Mutational analysis of a nanobody designed against an SbsA Ig-like domain-containing protein

The target was the SbsA Ig-like domain-containing protein from Gemmata obscuriglobus.

Target sequence: MALVGCGVGGTTVGVMFAPPPGPISPGGRAETRVTVRFGDAGDSWAGRTVKVSVRSPADVKVEPAESEVALDAKGAAVVRVYVTPDKAAPAGPRTLAITATGSGTASTTLNADVTVR

Starting nanobody, numbered sequentially along the chain: DVQLVESGGGLVHPGGSLRLSCAASGRTFSAYIMGWFRQAPGKDREFVAAISSNGRVWNYADSVQGRFTISRDNDKNSVYLQMNSLKPEDTAVYYCAASSSPFMSRGPSMWDYWGRGTQVTVSS

Predicted structure:
Amino acid sequence: MALVGCGVGGTTVGVMFAPPPGPISPGGRAETRVTVRFGDAGDSWAGRTVKVSVRSPADVKVEPAESEVALDAKGAAVVRVYVTPDKAAPAGPRTLAITATGSGTASTTLNADVTVR
Amino acid sequence: DVQLVESGGGLVHPGGSLRLSCAASGRTFSAYIMGWFRQAPGKDREFVAAISSNGRVWNYADSVQGRFTISRDNDKNSVYLQMNSLKPEDTAVYYCAASSSPFMSRGPSMWDYWGRGTQVTVSS
Repeated sequence: MALVGCGVGGTTVGVMFAPPPGPISPGGRAETRVTVRFGDAGDSWAGRTVKVSVRSPADVKVEPAESEVALDAKGAAVVRVYVTPDKAAPAGPRTLAITATGSGTASTTLNADVTVR
Repeated sequence: DVQLVESGGGLVHPGGSLRLSCAASGRTFSAYIMGWFRQAPGKDREFVAAISSNGRVWNYADSVQGRFTISRDNDKNSVYLQMNSLKPEDTAVYYCAASSSPFMSRGPSMWDYWGRGTQVTVSS
């Protein structure tokens, strides 16, 4: 999806995260994606970077936990993230925190629901 | 198109709680990202909270993290903001907003539909 124009007073960071569609078995590995877009129309974004970090509870591994990725010419980037609950993890919900930070912009943090089977 | 109506505002002492409601009518509510913004006198409208269409992704402004909770009920076409531990700095008109974009953004210009607002006043 293409980014729309910018808001007043600076660059706006939009973040999309698609959590795994169902519960993840302990020791199972689920692929997810974080998509980042900057909202300023007409600017060249090539060569700019965004940092993406994912915090998880101690019994859920996230790979990579931290990334730095280059934006494409339309101001977007995609990071693939793998989520693995520990083999001993009890069933139930977990919250991930996904933070995206662009050079010279405010960060945006999303919280997302994942479930251990 | 969707029409949004906020309710639940009022006067409360510091440390108190309020629950705001936003009722949506019109097109399919379940397709929108929903959010809350607020505007204090003389200040710009600022982001408070957002929740994805299925409720599995959410975002809070740093100033309200841990005190406010956003939720939605797609069967009732409603979004809620539970506000706890209220401070005088939370005094503002609170607006419900909706976006058809799959991206969550804190910028007001990225939101398509707005309610008329409900006043929240936190005073000793």

All structures and outcomes below were computed, and none was measured.

1. The first mutant carried R56T and W58R in CDR2. Binder R56 had rested on target P19 and hydrogen-bonded to the backbone of P20 and D113, while binder W58 had covered target T95 and N111–D113. The pair was predicted to bind much more weakly than the starting design. Both positions kept their backbone-to-backbone hydrogen bonds, and R58 formed a salt bridge with target D113, which apparently could not make up for the lost side-chain contacts.

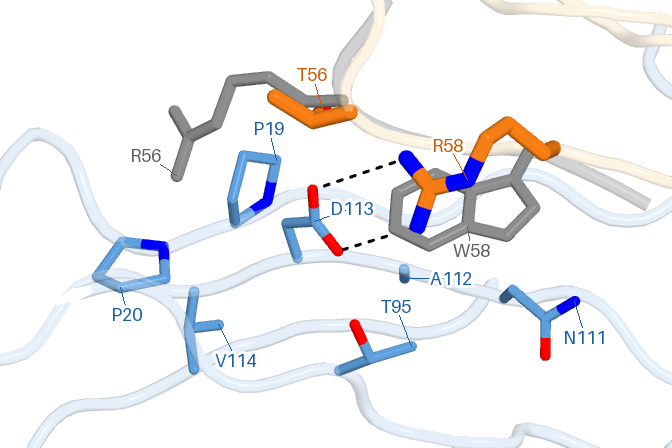
R56T and W58R (old side chains gray, new orange) with target P19, P20, T95 and N111–V114 (blue). Dashes in these pictures mark polar contacts in a single prediction; only those that persist from model to model count as bonds in the text.

2. R56E and W58R replaced the same binder residues, facing target P19, P20, T95 and N111–D113. A large loss of binding was predicted. The nanobody could not be placed reliably. Glutamate cannot donate arginine's side-chain hydrogen bonds and may have been repelled by target D113, although its effect was not isolated.

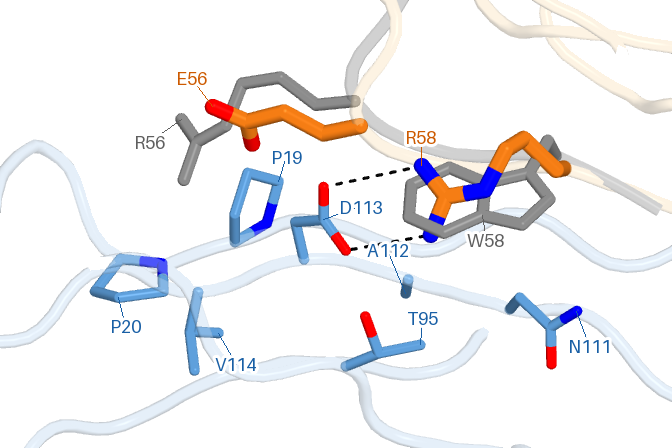
R56E and W58R with target P19, P20, T95 and N111–V114.

3. R56Y altered the contact with target P19, P20 and D113, and S101M changed a CDR3 residue with no consistent partner. Together they were predicted to be strongly deleterious. No dependable complex emerged. Tyrosine can stack against proline, but perhaps could not reproduce arginine's hydrogen bonds.

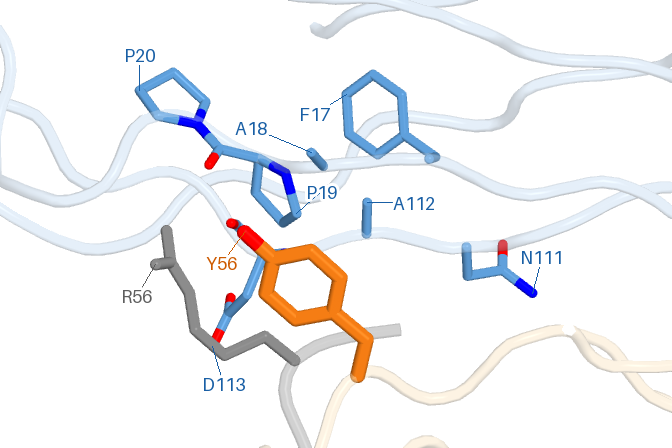
R56Y overlaid on the incumbent's pose, with target F17–P20 and N111–D113.

4. M104I and R106N both lay in CDR3. Binder M104 had paired backbones with target V15 and leaned on L110, whereas binder R106 had only grazed target S107–T109. The combination was predicted to be neutral, and the starting design remained the incumbent. I104 kept both interactions and N106 stayed peripheral, suggesting that another hydrophobic side chain could serve at 104 and that R106 had contributed little.

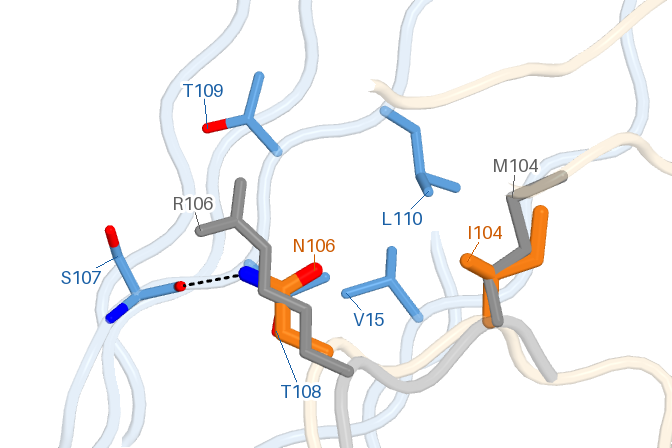
M104I and R106N with target V15 and S107–L110.

5. R56E, opposite target P19, P20 and D113, was combined with G107R, at a CDR3 glycine that had brushed target T12. The mutations were predicted to diminish binding sharply. The bound arrangement was uncertain. Charge reversal near target D113, or added bulk in place of glycine, could have been responsible.

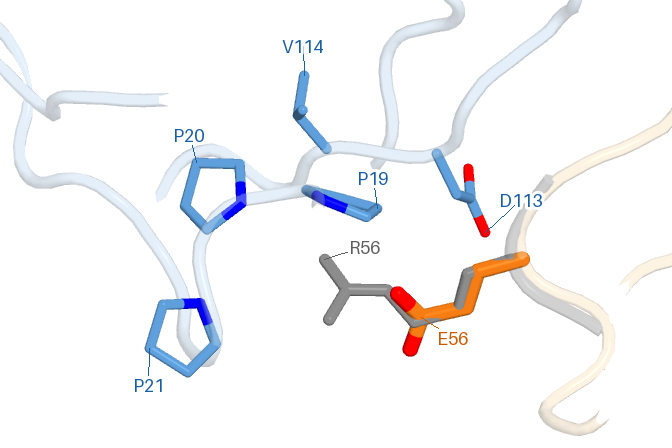
R56E overlaid on the incumbent's pose, with target P19–P21 and D113.

6. F103H and S109T changed two CDR3 residues. The phenylalanine had lain across target G14–M16, T35 and R37, and the serine had just reached target G5. This mutant was predicted to bind far more weakly. Its contacts could not be assigned with confidence, but the more polar histidine probably suited the phenylalanine's patch poorly.

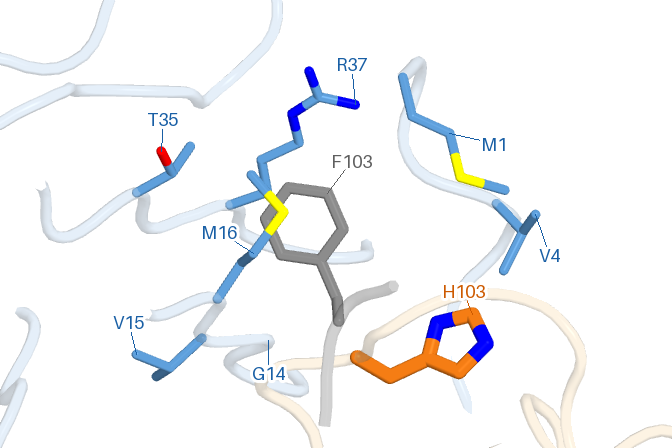
F103H overlaid on the incumbent's pose, with target G14–M16, T35 and R37.

7. W58T and F103D replaced the aromatic residues covering target T95 and N111–D113 at one site and G14–M16, T35 and R37 at the other. The predicted effect was severely deleterious. No reliable binding mode was found, plausibly because small polar side chains could not substitute for two broad packing surfaces.

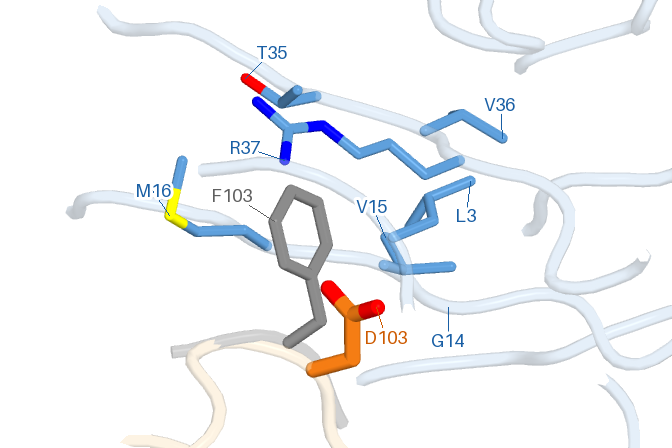
F103D overlaid on the incumbent's pose, with target G14–M16 and T35–R37.

8. P102G and F103L altered adjacent binder residues. The proline had pressed against target M16, and the phenylalanine against G14–M16, T35 and R37. The mutant was predicted to bind more tightly and became the incumbent, so both mutations were carried forward. L103 retained the contacts with target G14, V15, T35 and R37, while G102 only skimmed M16. The contacts did not explain the gain, though a more flexible loop may have settled more comfortably.

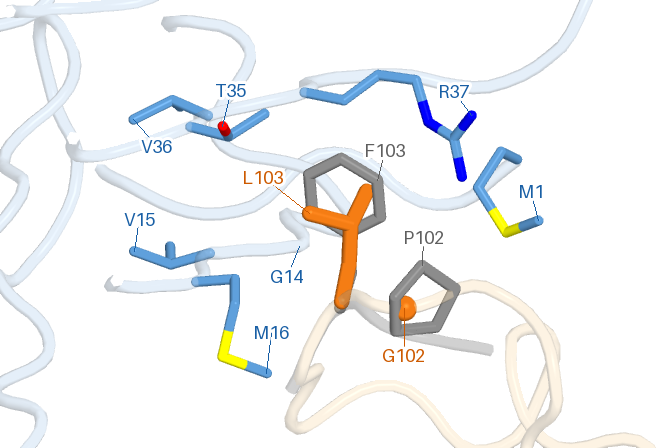
P102G and F103L with target G14–M16 and T35–R37.

9. W58M replaced the ring lying on target T95 and N111–D113, and S109D changed a serine now in slight contact with target T12. Predicted binding fell far below that of the new incumbent. The complex was poorly defined. Methionine is hydrophobic but may have lacked the necessary flat surface, and the added charge at binder position 109 may also have mattered.

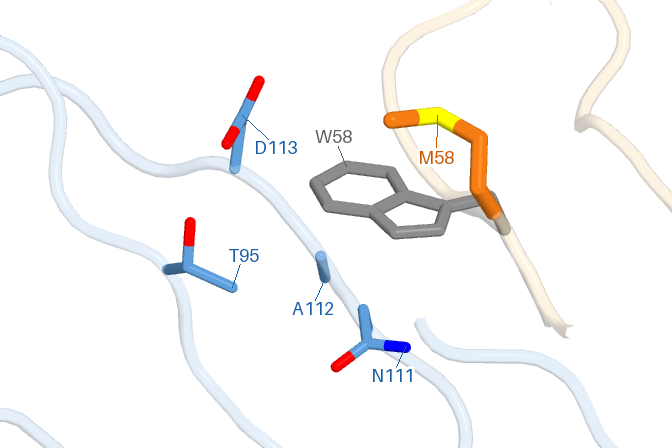
W58M overlaid on the incumbent's pose, with target T95 and N111–D113.

10. L103F restored phenylalanine where leucine had met target G14, V15, T35 and R37, and S105G removed a hydroxyl bonded to the backbone of target V13. The pair was predicted to be neutral and was not retained. F103 additionally reached target M16 and V36, while G105 made only glancing contacts. Extra packing may have offset the lost hydrogen bond, or neither change mattered much.

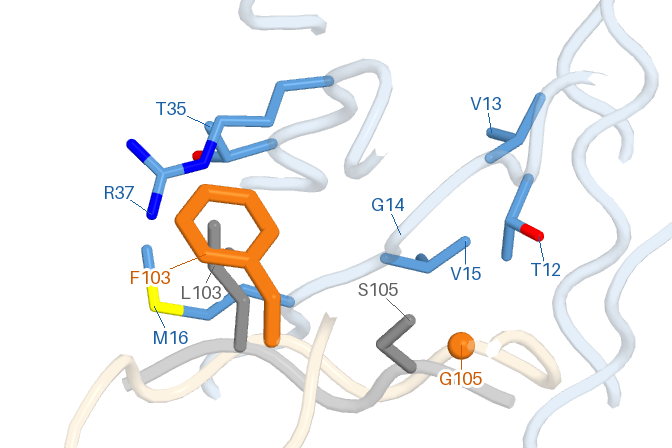
L103F and S105G with target T12–M16, T35 and R37.

11. S52L and R56Q lay in CDR2, where the serine had grazed target M16 and the arginine had engaged P19, P20 and D113. Much weaker binding was predicted. The mutant had no well-defined placement. Glutamine can donate hydrogen bonds but may have lacked the reach or charge, and leucine may have crowded its neighbours.

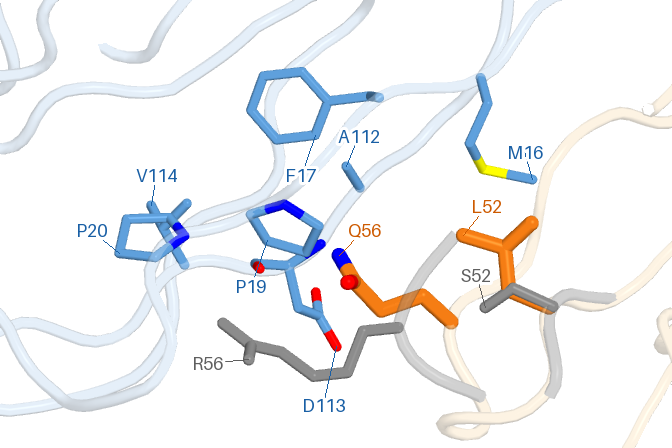
S52L and R56Q overlaid on the incumbent's pose, with target M16, P19, P20 and D113.

12. W58L, over target T95 and N111–D113, accompanied S109R, at the serine bordering target T12. These mutations were predicted to be highly deleterious. New contacts could not be established. As with methionine, an aliphatic side chain may have been unable to replace tryptophan, although position 109 again changed too.

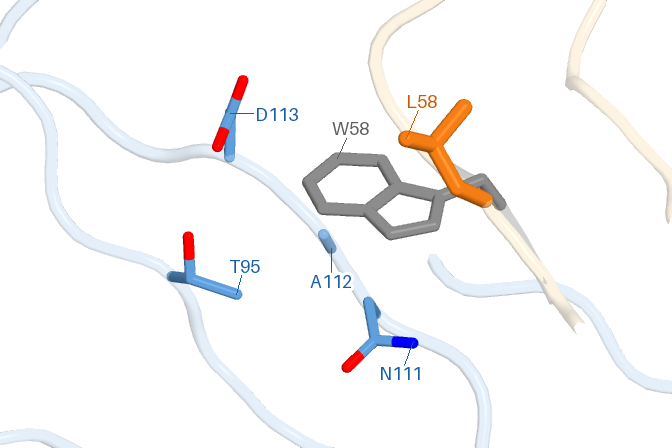
W58L overlaid on the incumbent's pose, with target T95 and N111–D113.

13. S52G removed a side chain lightly touching target M16, and L103I reshaped the one against target G14, V15, T35 and R37. The pair was predicted to diminish binding greatly. No trustworthy complex resulted. Isoleucine branches closer to the backbone than leucine or phenylalanine and may have fitted poorly, or glycine may have loosened CDR2.

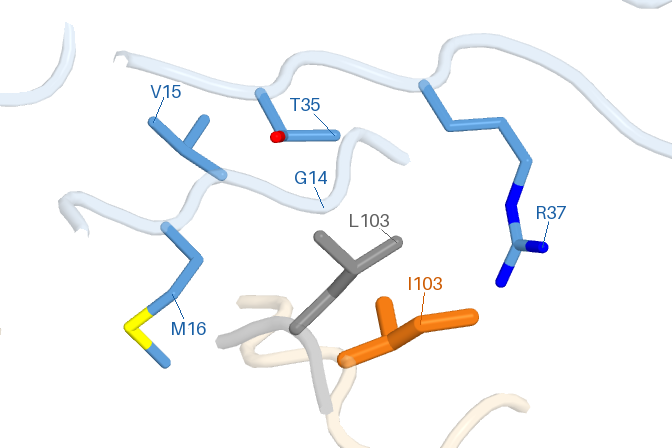
L103I overlaid on the incumbent's pose, with target G14–M16, T35 and R37.

14. R56G removed the side chain meeting target P19, P20 and D113, while S101T altered a marginal contact with target R37. The mutant was predicted to bind much more weakly. G56 only skimmed target N111–D113, and binder V57 lost target P19, although binder N59 gained contact with target T109. The arginine thus seemed to help seat its neighbour as well.

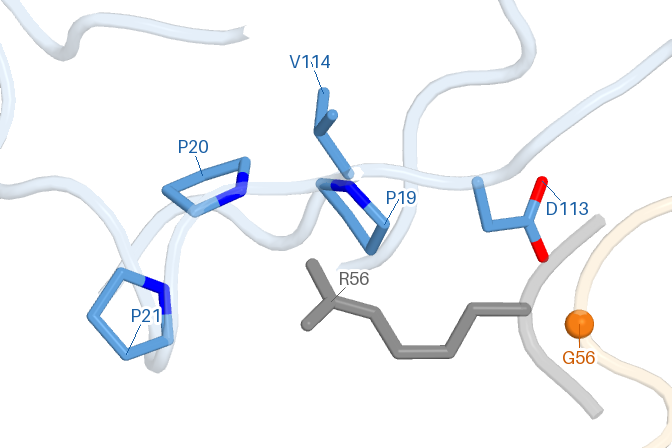
R56G with target P19–P21, D113 and V114.

15. M104I was paired with S105T. The methionine had contacted target V15 and L110, and the serine had hydrogen-bonded to the backbone of target V13. A strongly deleterious effect was predicted. I104 kept its contacts, but T105 lost the hydrogen bond and binder M110 no longer packed against target T12 and G14, while binder S109 gained a bond to target D40. Because mutant 4 tolerated M104I and mutant 10 tolerated loss of the hydroxyl, threonine's extra methyl, perhaps together with the adjacent isoleucine, may have distorted the loop.

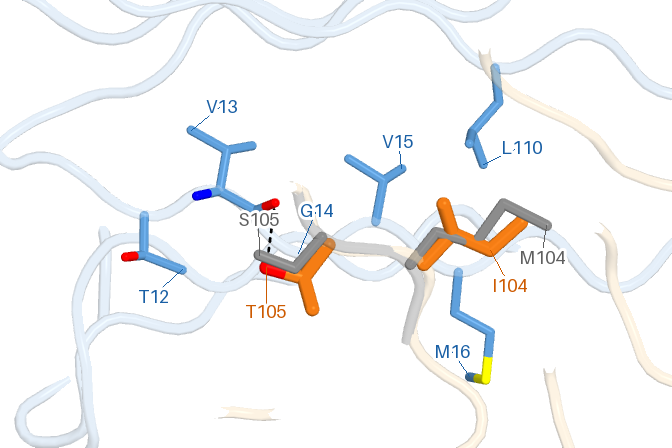
M104I and S105T with target T12–M16 and L110.

16. R56N shortened the residue facing target P19, P20 and D113, and G102Y placed a ring where glycine had brushed target M16. Binding was predicted to be greatly diminished. The nanobody's position was uncertain. Asparagine may have fallen short of the target backbone, and tyrosine may have crowded CDR3.

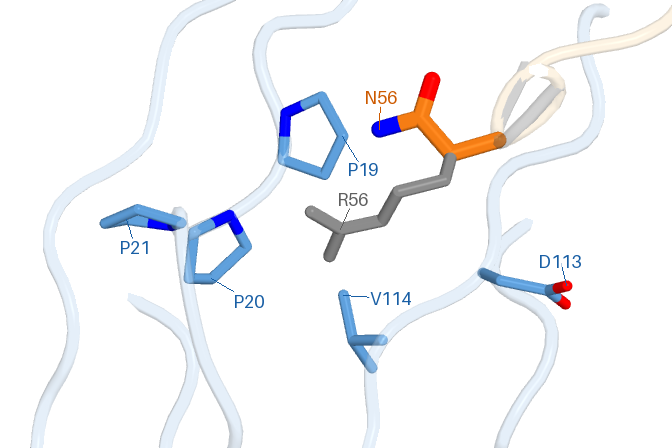
R56N overlaid on the incumbent's pose, with target P19–P21 and D113.

17. I33G removed a CDR1 side chain resting on target M16, and R106Y replaced an arginine in faint contact with target V13 and T108. The pair was predicted to boost binding and gave a new incumbent. G33 had no consistent partner, but Y106 packed against target V4 and S107–T109 and hydrogen-bonded with T108 and T109. Binder V57 also gained target A112, and binder N59 and S109 formed hydrogen bonds to target N111 and D40, respectively. The tyrosine's fuller coverage of the strand was a plausible cause, although I33G was not tested separately.

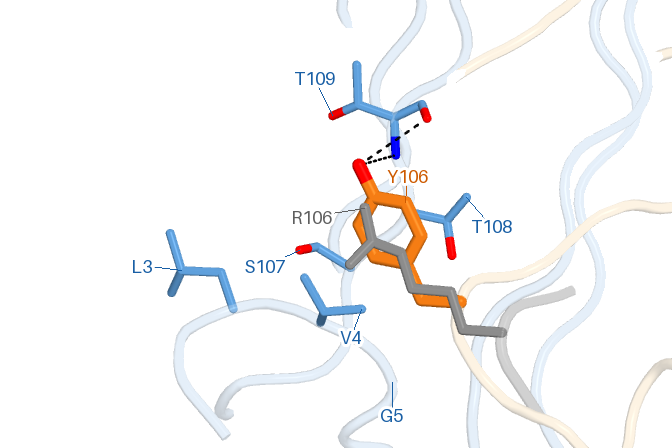
R106Y with target L3–G5 and S107–T109.

The best design overall was mutant 17, which carried I33G, P102G, F103L and R106Y. It was predicted to bind more tightly than the starting nanobody, and its interface was modelled with confidence.

Final sequence: DVQLVESGGGLVHPGGSLRLSCAASGRTFSAYGMGWFRQAPGKDREFVAAISSNGRVWNYADSVQGRFTISRDNDKNSVYLQMNSLKPEDTAVYYCAASSSGLMSYGPSMWDYWGRGTQVTVSS

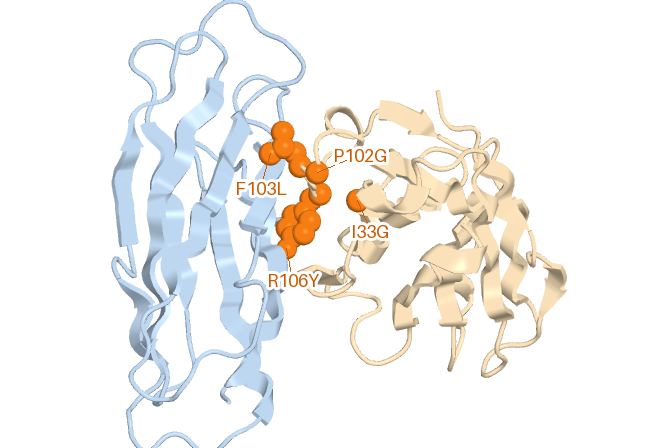
The final complex, with the target pale blue, the binder pale orange and side chains differing from the start as orange spheres.

The predictions favored a binder that paired backbones with two target strands, through CDR2 at N111 and D113 and through CDR3 at V15. In CDR2 they favored a long, positively charged hydrogen-bond donor, R56, beside target P19, P20 and D113, and a broad aromatic ring, W58, over target T95 and N111. Hydrophobic V57 and polar N59 supported this pair. Every mutant that replaced R56 or W58 was predicted to bind far more weakly, although each carried two mutations.

In CDR3, the favored residues were leucine or phenylalanine at 103 against target G14–M16, T35 and R37, a hydrophobic residue at 104 against target L110, and a small residue at 105 near target V13. Glycine at 102 was predicted to be beneficial together with L103, as was tyrosine at 106, against target V4 and S107–T109, together with binder G33. With the same caution about paired mutations, the predictions argued against polar or charged residues at binder position 103, beta-branched residues at 103 or 105, and any replacement of R56 or W58.